# Fitting an antibody to a helix and strand of a UPF0235 protein

How can one binding surface accommodate both charged and oily side chains? This site on UPF0235 protein GF371_04625, from a Candidatus Woesearchaeota archaeon, mixes them along an N-terminal helix and neighbouring strands. Covering the hydrocarbon is favourable, but any charge taken out of water needs a partner.

Target: MARILAKYIKDNKLQVRIIPNSGRNEILGWDSSRKELKIKINAPPEKNKANTELLKFLKKELKRPVELIKGNKSRTKTVLVH

Starting antibody Fv: VH: DVQLQESGPGLVKPSQSLSLTCSVTGYSSYKLQLFNWIRQFPGNKLEWMGYIEPSGVRNYNPSLKNRVSITRDTSKNQFFLKLNSVTAEDTARYYCTRMTNDGEYWGQGTLVTVSA VL: DIVMTQSQKFMSTSVGDRVSITCKASQNINQILAWYQQKPGQSPKLLIYSASSRSTGVPDRFTGSGSGTDFTLTINNMKSEDLADYFCQQDYGDTYTFGAGTKLELK

Here is the predicted structure of the unmutated complex.
């Protein structure tokens, strides 16, 4: 489990806000007021491309299986971390 | 390759402020990371003093909150520790560290002695 | 503050032994627990993070286990280079805290 990211996982869930159409995948930081991890995603927002890239990126960063459980069509998403 | 080097005066008089610099090379600012100050007392006890994020967000040990300040100079890749109103109990080896999701880099540490 | 207790300050051991060093947290820290090794004259070195993940270059004879409040660092097939001080640390809370350390010594 990723050491810093683990602090933001509650009940095996990670709240994220994505910024699609970025030049690279990048964790921007924790937004304490919104309780969300801000993430740039190197994919367009359409046709679930951003969701696919987000889950691929998070699996790599966390070294854990992940699954999108809320926010399929929203910038604000809930990711389950197994 | 990330390297950290602490620098500053090795001797500080009681009631004065301790000021240290951490110089960092080889890191990327776009990765999630925390830059910590940690000290080790005679007898080997370790104490976390606080961290700063590359964004400037800070978090301090509450037991030191009124005495400790951590700042940064992004143009020089430097982080700073200031500890006010020191006593002999602040004599320790002071380390700066870079914590990441899968690693941690430590400087060699610098000894600070607080003595009249 | 979250108090980290290493109940053994010293442990005598022999090369080839299996050694277990324990650490207890004063409250649930999930698995957000690190282990450090420190040899004389050196800075602490991260061995284990997130309770059981080995840092790069750490031999697989070092294993971490536990979650919640009770954690263990196990050294299988102890080697002379493993004689050192070992510290646990939590970074679950807003304040990061260390155990007092366990020193491994030869019998």
């Amino acid at each position: 489990m990723a050491r810093i990211l683990a602090k933001y996982i509650k009940d095996n869930k990670l709240q994220v806000r994505i910024i699609p159409n970025s030049g690279r995948n990048e964790i921007l930081g924790w937004d304490s007021s919104r309780k969300e991890l801000k993430i740039k995603i190197n994919a367009p927002p359409e046709k679930n491309k951003a969701n696919t890239e987000l889950l691929k990126f998070l699996k790599k960063e966390l070294k854990r299986p992940v699954e999108l459980i809320k926010g399929n069509k929203s910038r604000t998403k809930t990711v389950l971390v197994h | 390759d990330v390297q950290l080097q602490e620098s500053g005066p090795g001797l500080v008089k009681p009631s004065q402020s301790l000021s240290l610099t951490c110089s960092v090379t080889g890191y990327s600012s776009y990765k999630l990371q925390l830059f910590n100050w940690i000290r080790q007392f005679p007898g080997n006890k370790l104490e976390w003093m606080g961290y700063i994020e590359p964004s400037g967000v800070r978090n301090y040990n509450p037991s030191l909150k009124n005495r400790v300040s951590i700042t940064r100079d992004t143009s020089k890749n430097q982080f700073f520790l200031k500890l006010n109103s020191v006593t002999a109990e602040d004599t320790a080896r002071y380390y700066c560290t870079r914590m990441t999701n899968d690693g941690e880099y430590w400087g060699q540490g610098t000894l600070v002695t607080v003595s009249a | 503050d979250i108090v980290m207790t290493q109940s053994q300050k010293f442990m005598s051991t022999s090369v080839g032994d299996r050694v277990s060093i324990t650490c207890k947290a004063s409250q649930n820290i999930n698995q957000i627990l690190a282990w450090y090794q420190q040899k004389p004259g050196q800075s602490p070195k991260l061995l284990i993070y997130s309770a059981s993940s080995r840092s790069t270059g750490v031999p697989d004879r070092f294993t971490g286990s536990g979650s919640g409040t009770d954690f263990t660092l196990t050294i299988n097939n102890m080697k002379s280079e493993d004689l050192a001080d070992y510290f646990c640390q939590q970074d679950y809370g807003d304040t990061y805290t260390f155990g007092a350390g366990t020193k491994l010594e030869l019998k």

Numbering is sequential along each chain. All structures and outcomes here are computed predictions, with no measurement of binding behind them.

Initially, VH Glu104 and VL Asp91 form salt bridges with target Arg3, while VH Leu32, Leu34 and Met99 rest against target Ile4. Each step changes the template, the best design so far, and is compared with it.

## 1. VH N101D

What happens when N101D turns an amide in CDR-H3 into an acid? The variant is less likely to bind, by the model. Asn101 hydrogen-bonds to the backbone of target Arg3, Ile4 and Leu5. Aspartate keeps these bonds but brings a negative charge near target Glu61, so repulsion is a plausible cause. Several VL contacts also disappear.

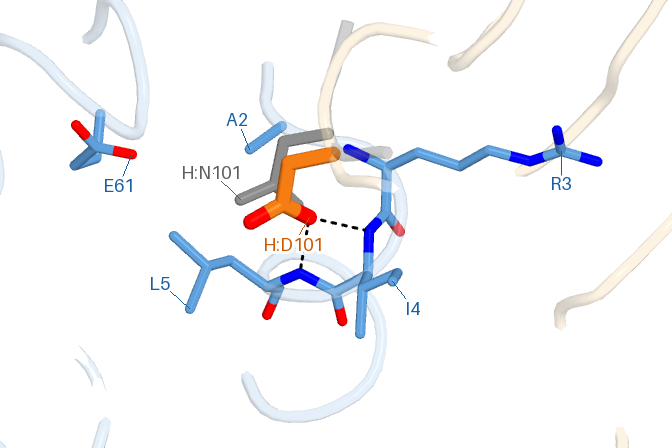
VH N101D beside target Ala2, Arg3, Ile4, Leu5 and Glu61, with the old side chain gray, the new one orange and target residues blue. Each close-up shows one of several predicted models, with close polar atoms joined by dashes; the discussion ignores those that don't recur across predictions.

## 2. VH T100V

Does it matter if T100V replaces a CDR-H3 hydroxyl with a methyl? It is expected to hurt. Both side chains only graze target Arg3 and Ile4, which leaves the result unexplained locally. Packing fades between VH Tyr30 and target Arg24, and between VL Asp91 and target Arg3, suggesting an indirect effect.

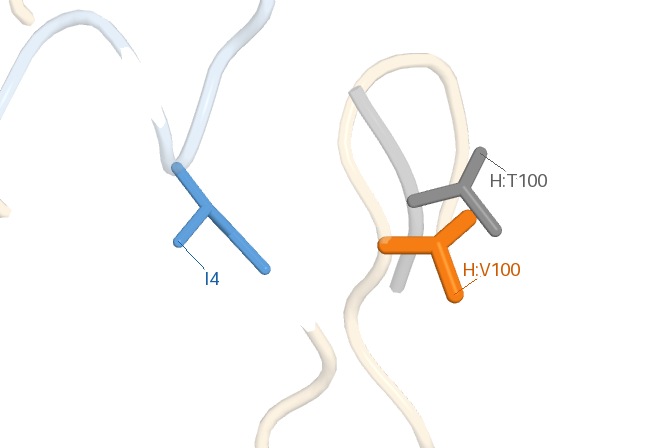
VH T100V near target Ile4.

## 3. VH E53Q

And if E53Q turns an acid in CDR-H2 into an amide? This comes out ahead in the prediction and becomes the template. Glu53 has no stable target contact, whereas glutamine brushes target Ile27, Leu28 and Gly29. A neutral group may approach this strand more easily, though such light contact settles little. Meanwhile, a hydrogen bond to target Lys7 passes from VL Tyr96 to the backbone of VL Gly93.

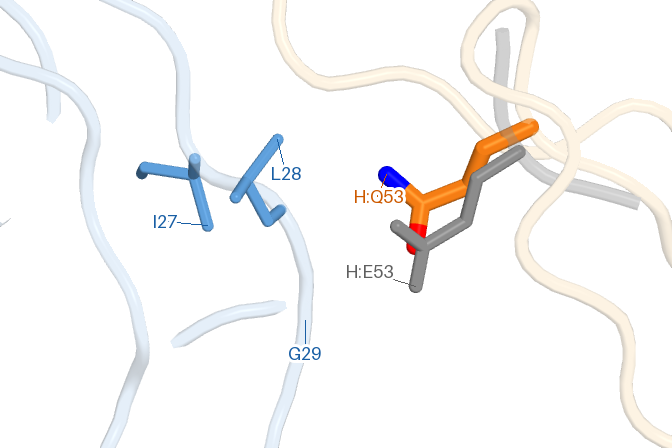
VH E53Q near target Ile27, Leu28 and Gly29, with the old binder overlaid on the new pose.

## 4. VH N101V

How does a branched hydrocarbon fare in CDR-H3, with N101V? It is predicted to diminish binding sharply. The model finds no reliable arrangement of the complex, so new contacts cannot be read. Valine's side chain cannot make hydrogen bonds, and probably leaves unsatisfied the target backbone groups that asparagine serves at the start of the helix.

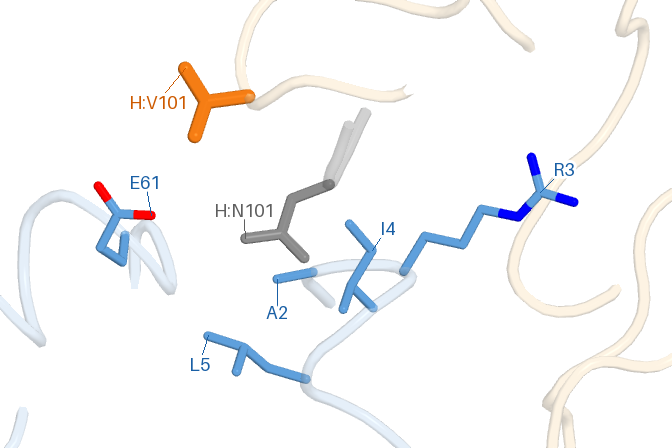
VH N101V overlaid on the template's pose, beside target Ala2, Arg3, Ile4, Leu5 and Glu61.

## 5. VH M99S

What does a small polar residue do at the base of CDR-H3, with M99S? The variant is far inferior by the score. Methionine packs against target Arg3 and Ile4, which serine hardly reaches. The shorter side chain probably leaves a gap in the nonpolar centre of the interface.

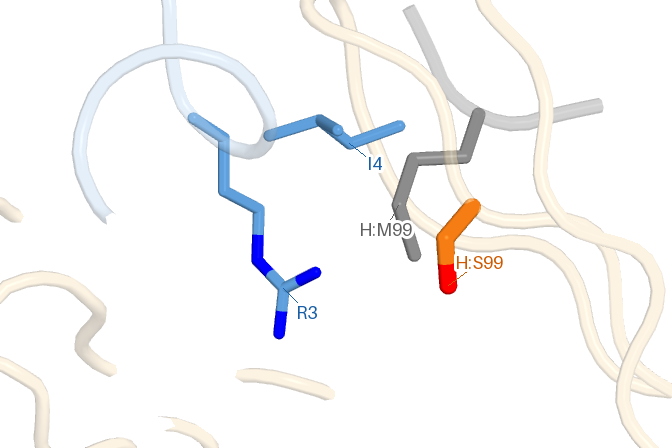
VH M99S beside target Arg3 and Ile4.

## 6. VL I32L

Are two isomers interchangeable in CDR-L1, as I32L asks? Leucine comes out behind in the prediction. Isoleucine lies against target Ala6 and Lys7; with leucine, the binder shifts and only skims target Ala2 and Arg3 here. Since both are hydrophobic, the position of the branch seems to matter.

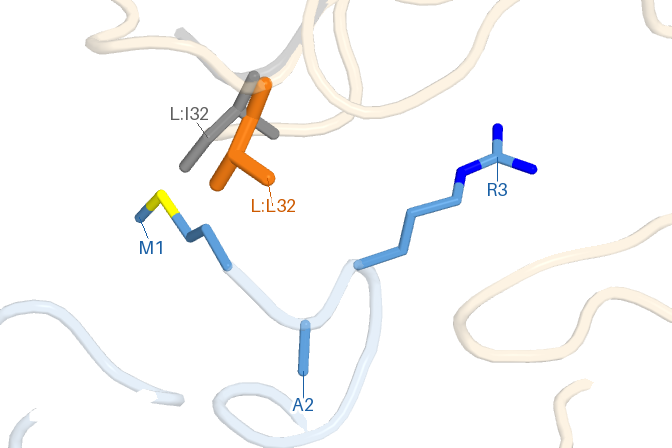
VL I32L near target Met1, Ala2 and Arg3, with the old binder overlaid on the new pose.

## 7. VL Y96L

What follows when Y96L removes a ring from CDR-L3? The prediction stays about level, and the template stands. Tyr96 by now only grazes target Lys7, and leucine makes no lasting contact, so there is apparently little to lose.

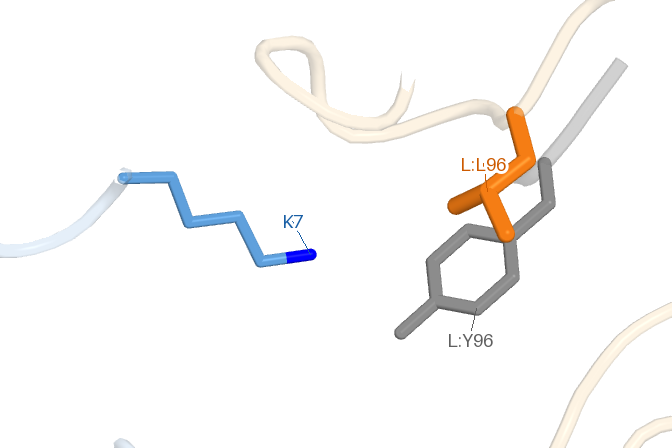
VL Y96L near target Lys7.

## 8. VH N101Y

How does a large ring with a hydroxyl behave in CDR-H3, with N101Y? It is predicted to diminish binding. Tyrosine packs against target Ile4 and Ile27 and hydrogen-bonds to Glu61 and the backbone of Met1. However, the binder moves, losing asparagine's bonds to target Arg3, Ile4 and Leu5, and the salt bridge from VH Asp102 to target Lys63. The new contacts evidently do not repay those losses.

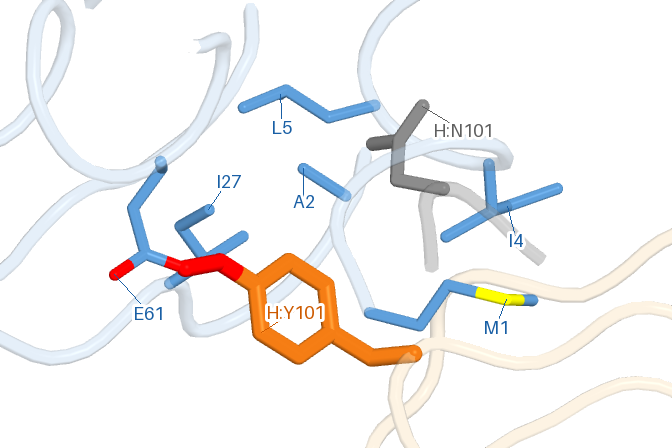
VH N101Y among target Met1, Ala2, Ile4, Leu5, Ile27 and Glu61, with the old binder overlaid on the new pose.

## 9. VL Y92N

What of Y92N, which trades a CDR-L3 ring for a small amide? The two designs are about equal by the score, so the template stays. Either residue makes only glancing contact with target Lys7. VL Tyr96 regains its hydrogen bond to that lysine, without evident benefit.

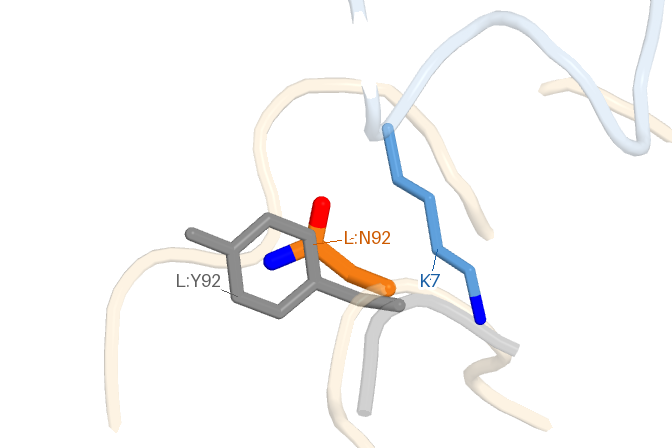
VL Y92N near target Lys7.

## 10. VH S55G

What if S55G removes a side chain from CDR-H2? Predicted binding is essentially unchanged, and serine stays. Its faint contact with target Leu28 disappears with glycine, suggesting that it contributes little.

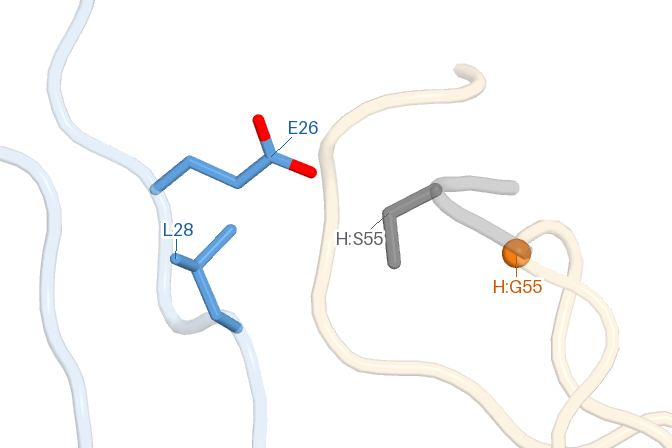
VH S55G near target Glu26 and Leu28.

## 11. VH M99W

How does added bulk in CDR-H3 play out with M99W? The variant is much less likely to bind, by the model. Tryptophan still meets target Arg3 but loses Ile4, and the binder is displaced. VH Asn101 loses its backbone bond to target Arg3, and VH Asp102 its salt bridge to target Lys63. Taken with serine, this suggests a space suited to methionine's size and flexibility.

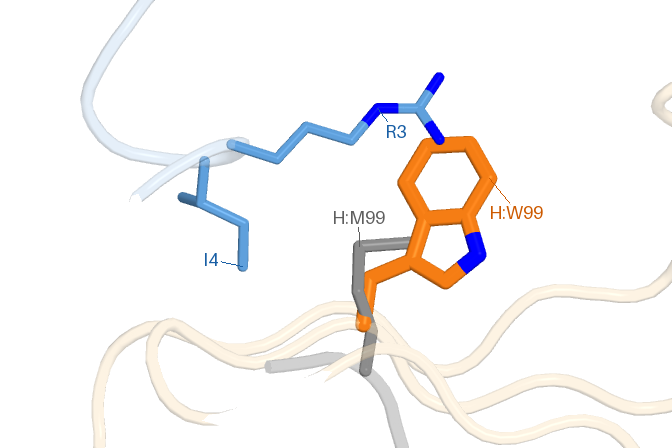
VH M99W beside target Arg3 and Ile4.

## 12. VL G93W

And what does the same ring do in CDR-L3, with G93W? It is expected neither to help nor to hurt much, and is not kept. Glycine's backbone bond to target Lys7 gives way to a light touch from tryptophan. This edge of the interface seems to tolerate bulk.

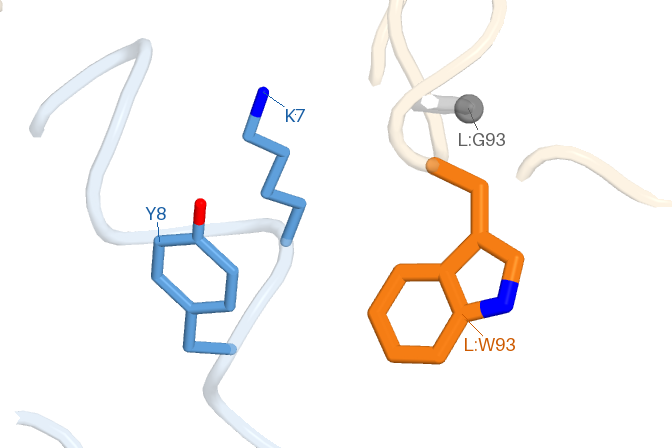
VL G93W near target Lys7 and Tyr8.

## 13. VL Y49Q

What does Y49Q do in the framework just before CDR-L2? It comes out far behind in the prediction. Glutamine still packs against target Arg3, but an aromatic face may suit arginine's flat, charged group better. Contacts also vanish between VH Asp102 and target Lys63, and between VL Ile32 and target Lys7, so the ring may help position the helix.

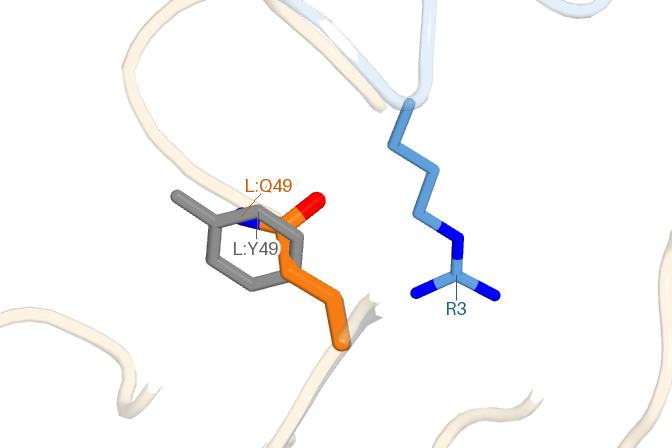
VL Y49Q beside target Arg3, with the old binder overlaid on the new pose.

## 14. VH S55D

What happens when S55D puts an acid into CDR-H2? It is predicted to boost binding, and joins E53Q in the template. Where serine only brushes target Leu28, aspartate packs against it, makes a backbone hydrogen bond with it, and forms a salt bridge with target Lys38. VH Pro54 now also meets target Leu28, while VH Gln53 rests on target Gly29 and bonds to the backbone of Trp30. The charge pair plausibly draws the loop onto the strand.

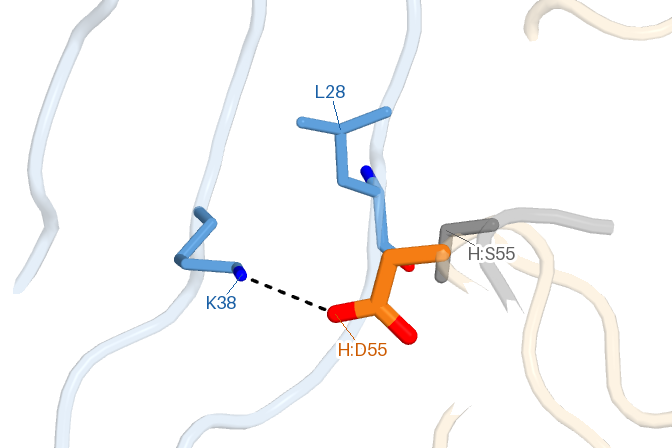
VH S55D beside target Leu28 and Lys38, with the old binder overlaid on the new pose.

## 15. VH L32Y

How does an aromatic residue compare with leucine in CDR-H1, with L32Y? It is superior by the score and is carried forward. Tyrosine keeps the packing against target Ile4, Leu5 and Ile27, and exchanges Leu37 for Gly29. Glycine leaves room for a flat ring, which may explain the gain. VH Tyr30 also returns to target Arg24, although VH Asn101 loses a hydrogen bond to target Glu61.

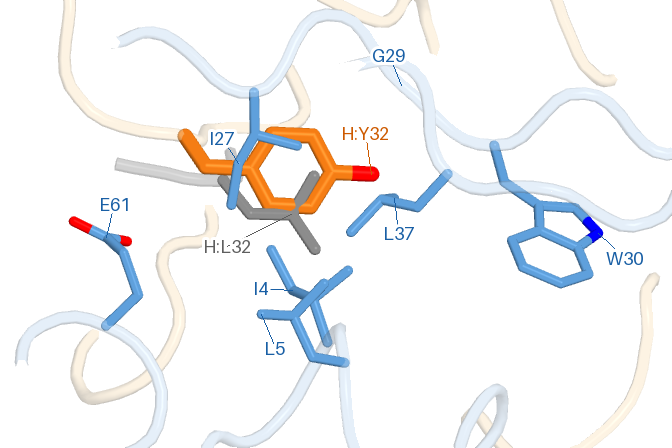
VH L32Y among target Ile4, Leu5, Ile27, Gly29, Trp30, Leu37 and Glu61.

## 16. VL D91E

Does lengthening a CDR-L3 acid through D91E matter? The variant is about as likely to bind, by the model, so aspartate stays. Both form a salt bridge with target Arg3. Glutamate loses a backbone bond to target Lys7, and around target Arg3 the contact from VL Gln89 gives way to ones from VH Gly103 and VL Leu46. These exchanges appear to balance.

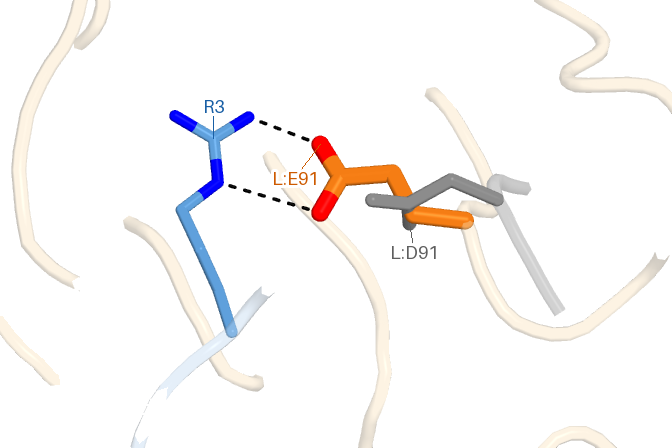
VL D91E beside target Arg3.

## 17. VH Y32K

How does a flexible, positive side chain fare in CDR-H1, with Y32K? It is expected to hurt badly. Lysine gives up tyrosine's packing against target Ile4, Leu5, Ile27 and Gly29, and merely grazes Glu26. VH Asn101 also loses its bond to the backbone of target Leu5. A charged tip is probably a poor match for a patch that accepts both leucine and tyrosine.

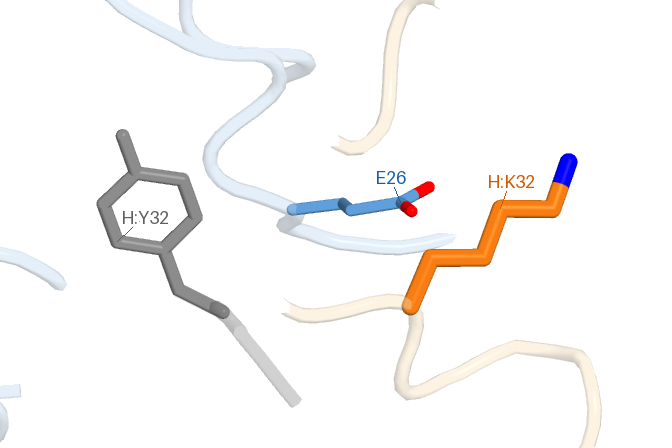
VH Y32K near target Glu26, with the old binder overlaid on the new pose.

## The resulting design

The best design carries VH L32Y/E53Q/S55D, with VL unchanged. It comes out far ahead of the start in the prediction, and the model is confident of its interface.

Final sequence: VH: DVQLQESGPGLVKPSQSLSLTCSVTGYSSYKYQLFNWIRQFPGNKLEWMGYIQPDGVRNYNPSLKNRVSITRDTSKNQFFLKLNSVTAEDTARYYCTRMTNDGEYWGQGTLVTVSA VL: DIVMTQSQKFMSTSVGDRVSITCKASQNINQILAWYQQKPGQSPKLLIYSASSRSTGVPDRFTGSGSGTDFTLTINNMKSEDLADYFCQQDYGDTYTFGAGTKLELK

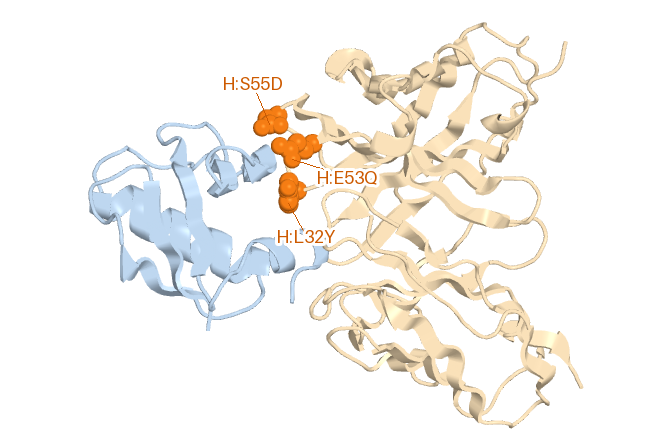
The final complex, with the target pale blue, the binder pale orange and side chains that differ from the start as orange spheres.

So what does this target want? At the helix, the predictions favor a small neutral amide at VH 101 to meet the backbone, a flexible hydrophobe at VH 99 against target Ile4, threonine at VH 100 and isoleucine at VL 32. Target Arg3 is best served by the ring of VL Tyr49, alongside the acids at VH 104 and VL 91, where either acid length works.

Along the strand, they favor tyrosine at VH 32 over the nonpolar patch, neutral glutamine at VH 53, and aspartate at VH 55 facing target Lys38. VL 92, 93 and 96 tolerate the changes tried.

The predictions argue against an acid near target Glu61, valine or tyrosine at VH 101, lysine at VH 32, losing the ring at VL 49, and making VH 99 much smaller or bulkier.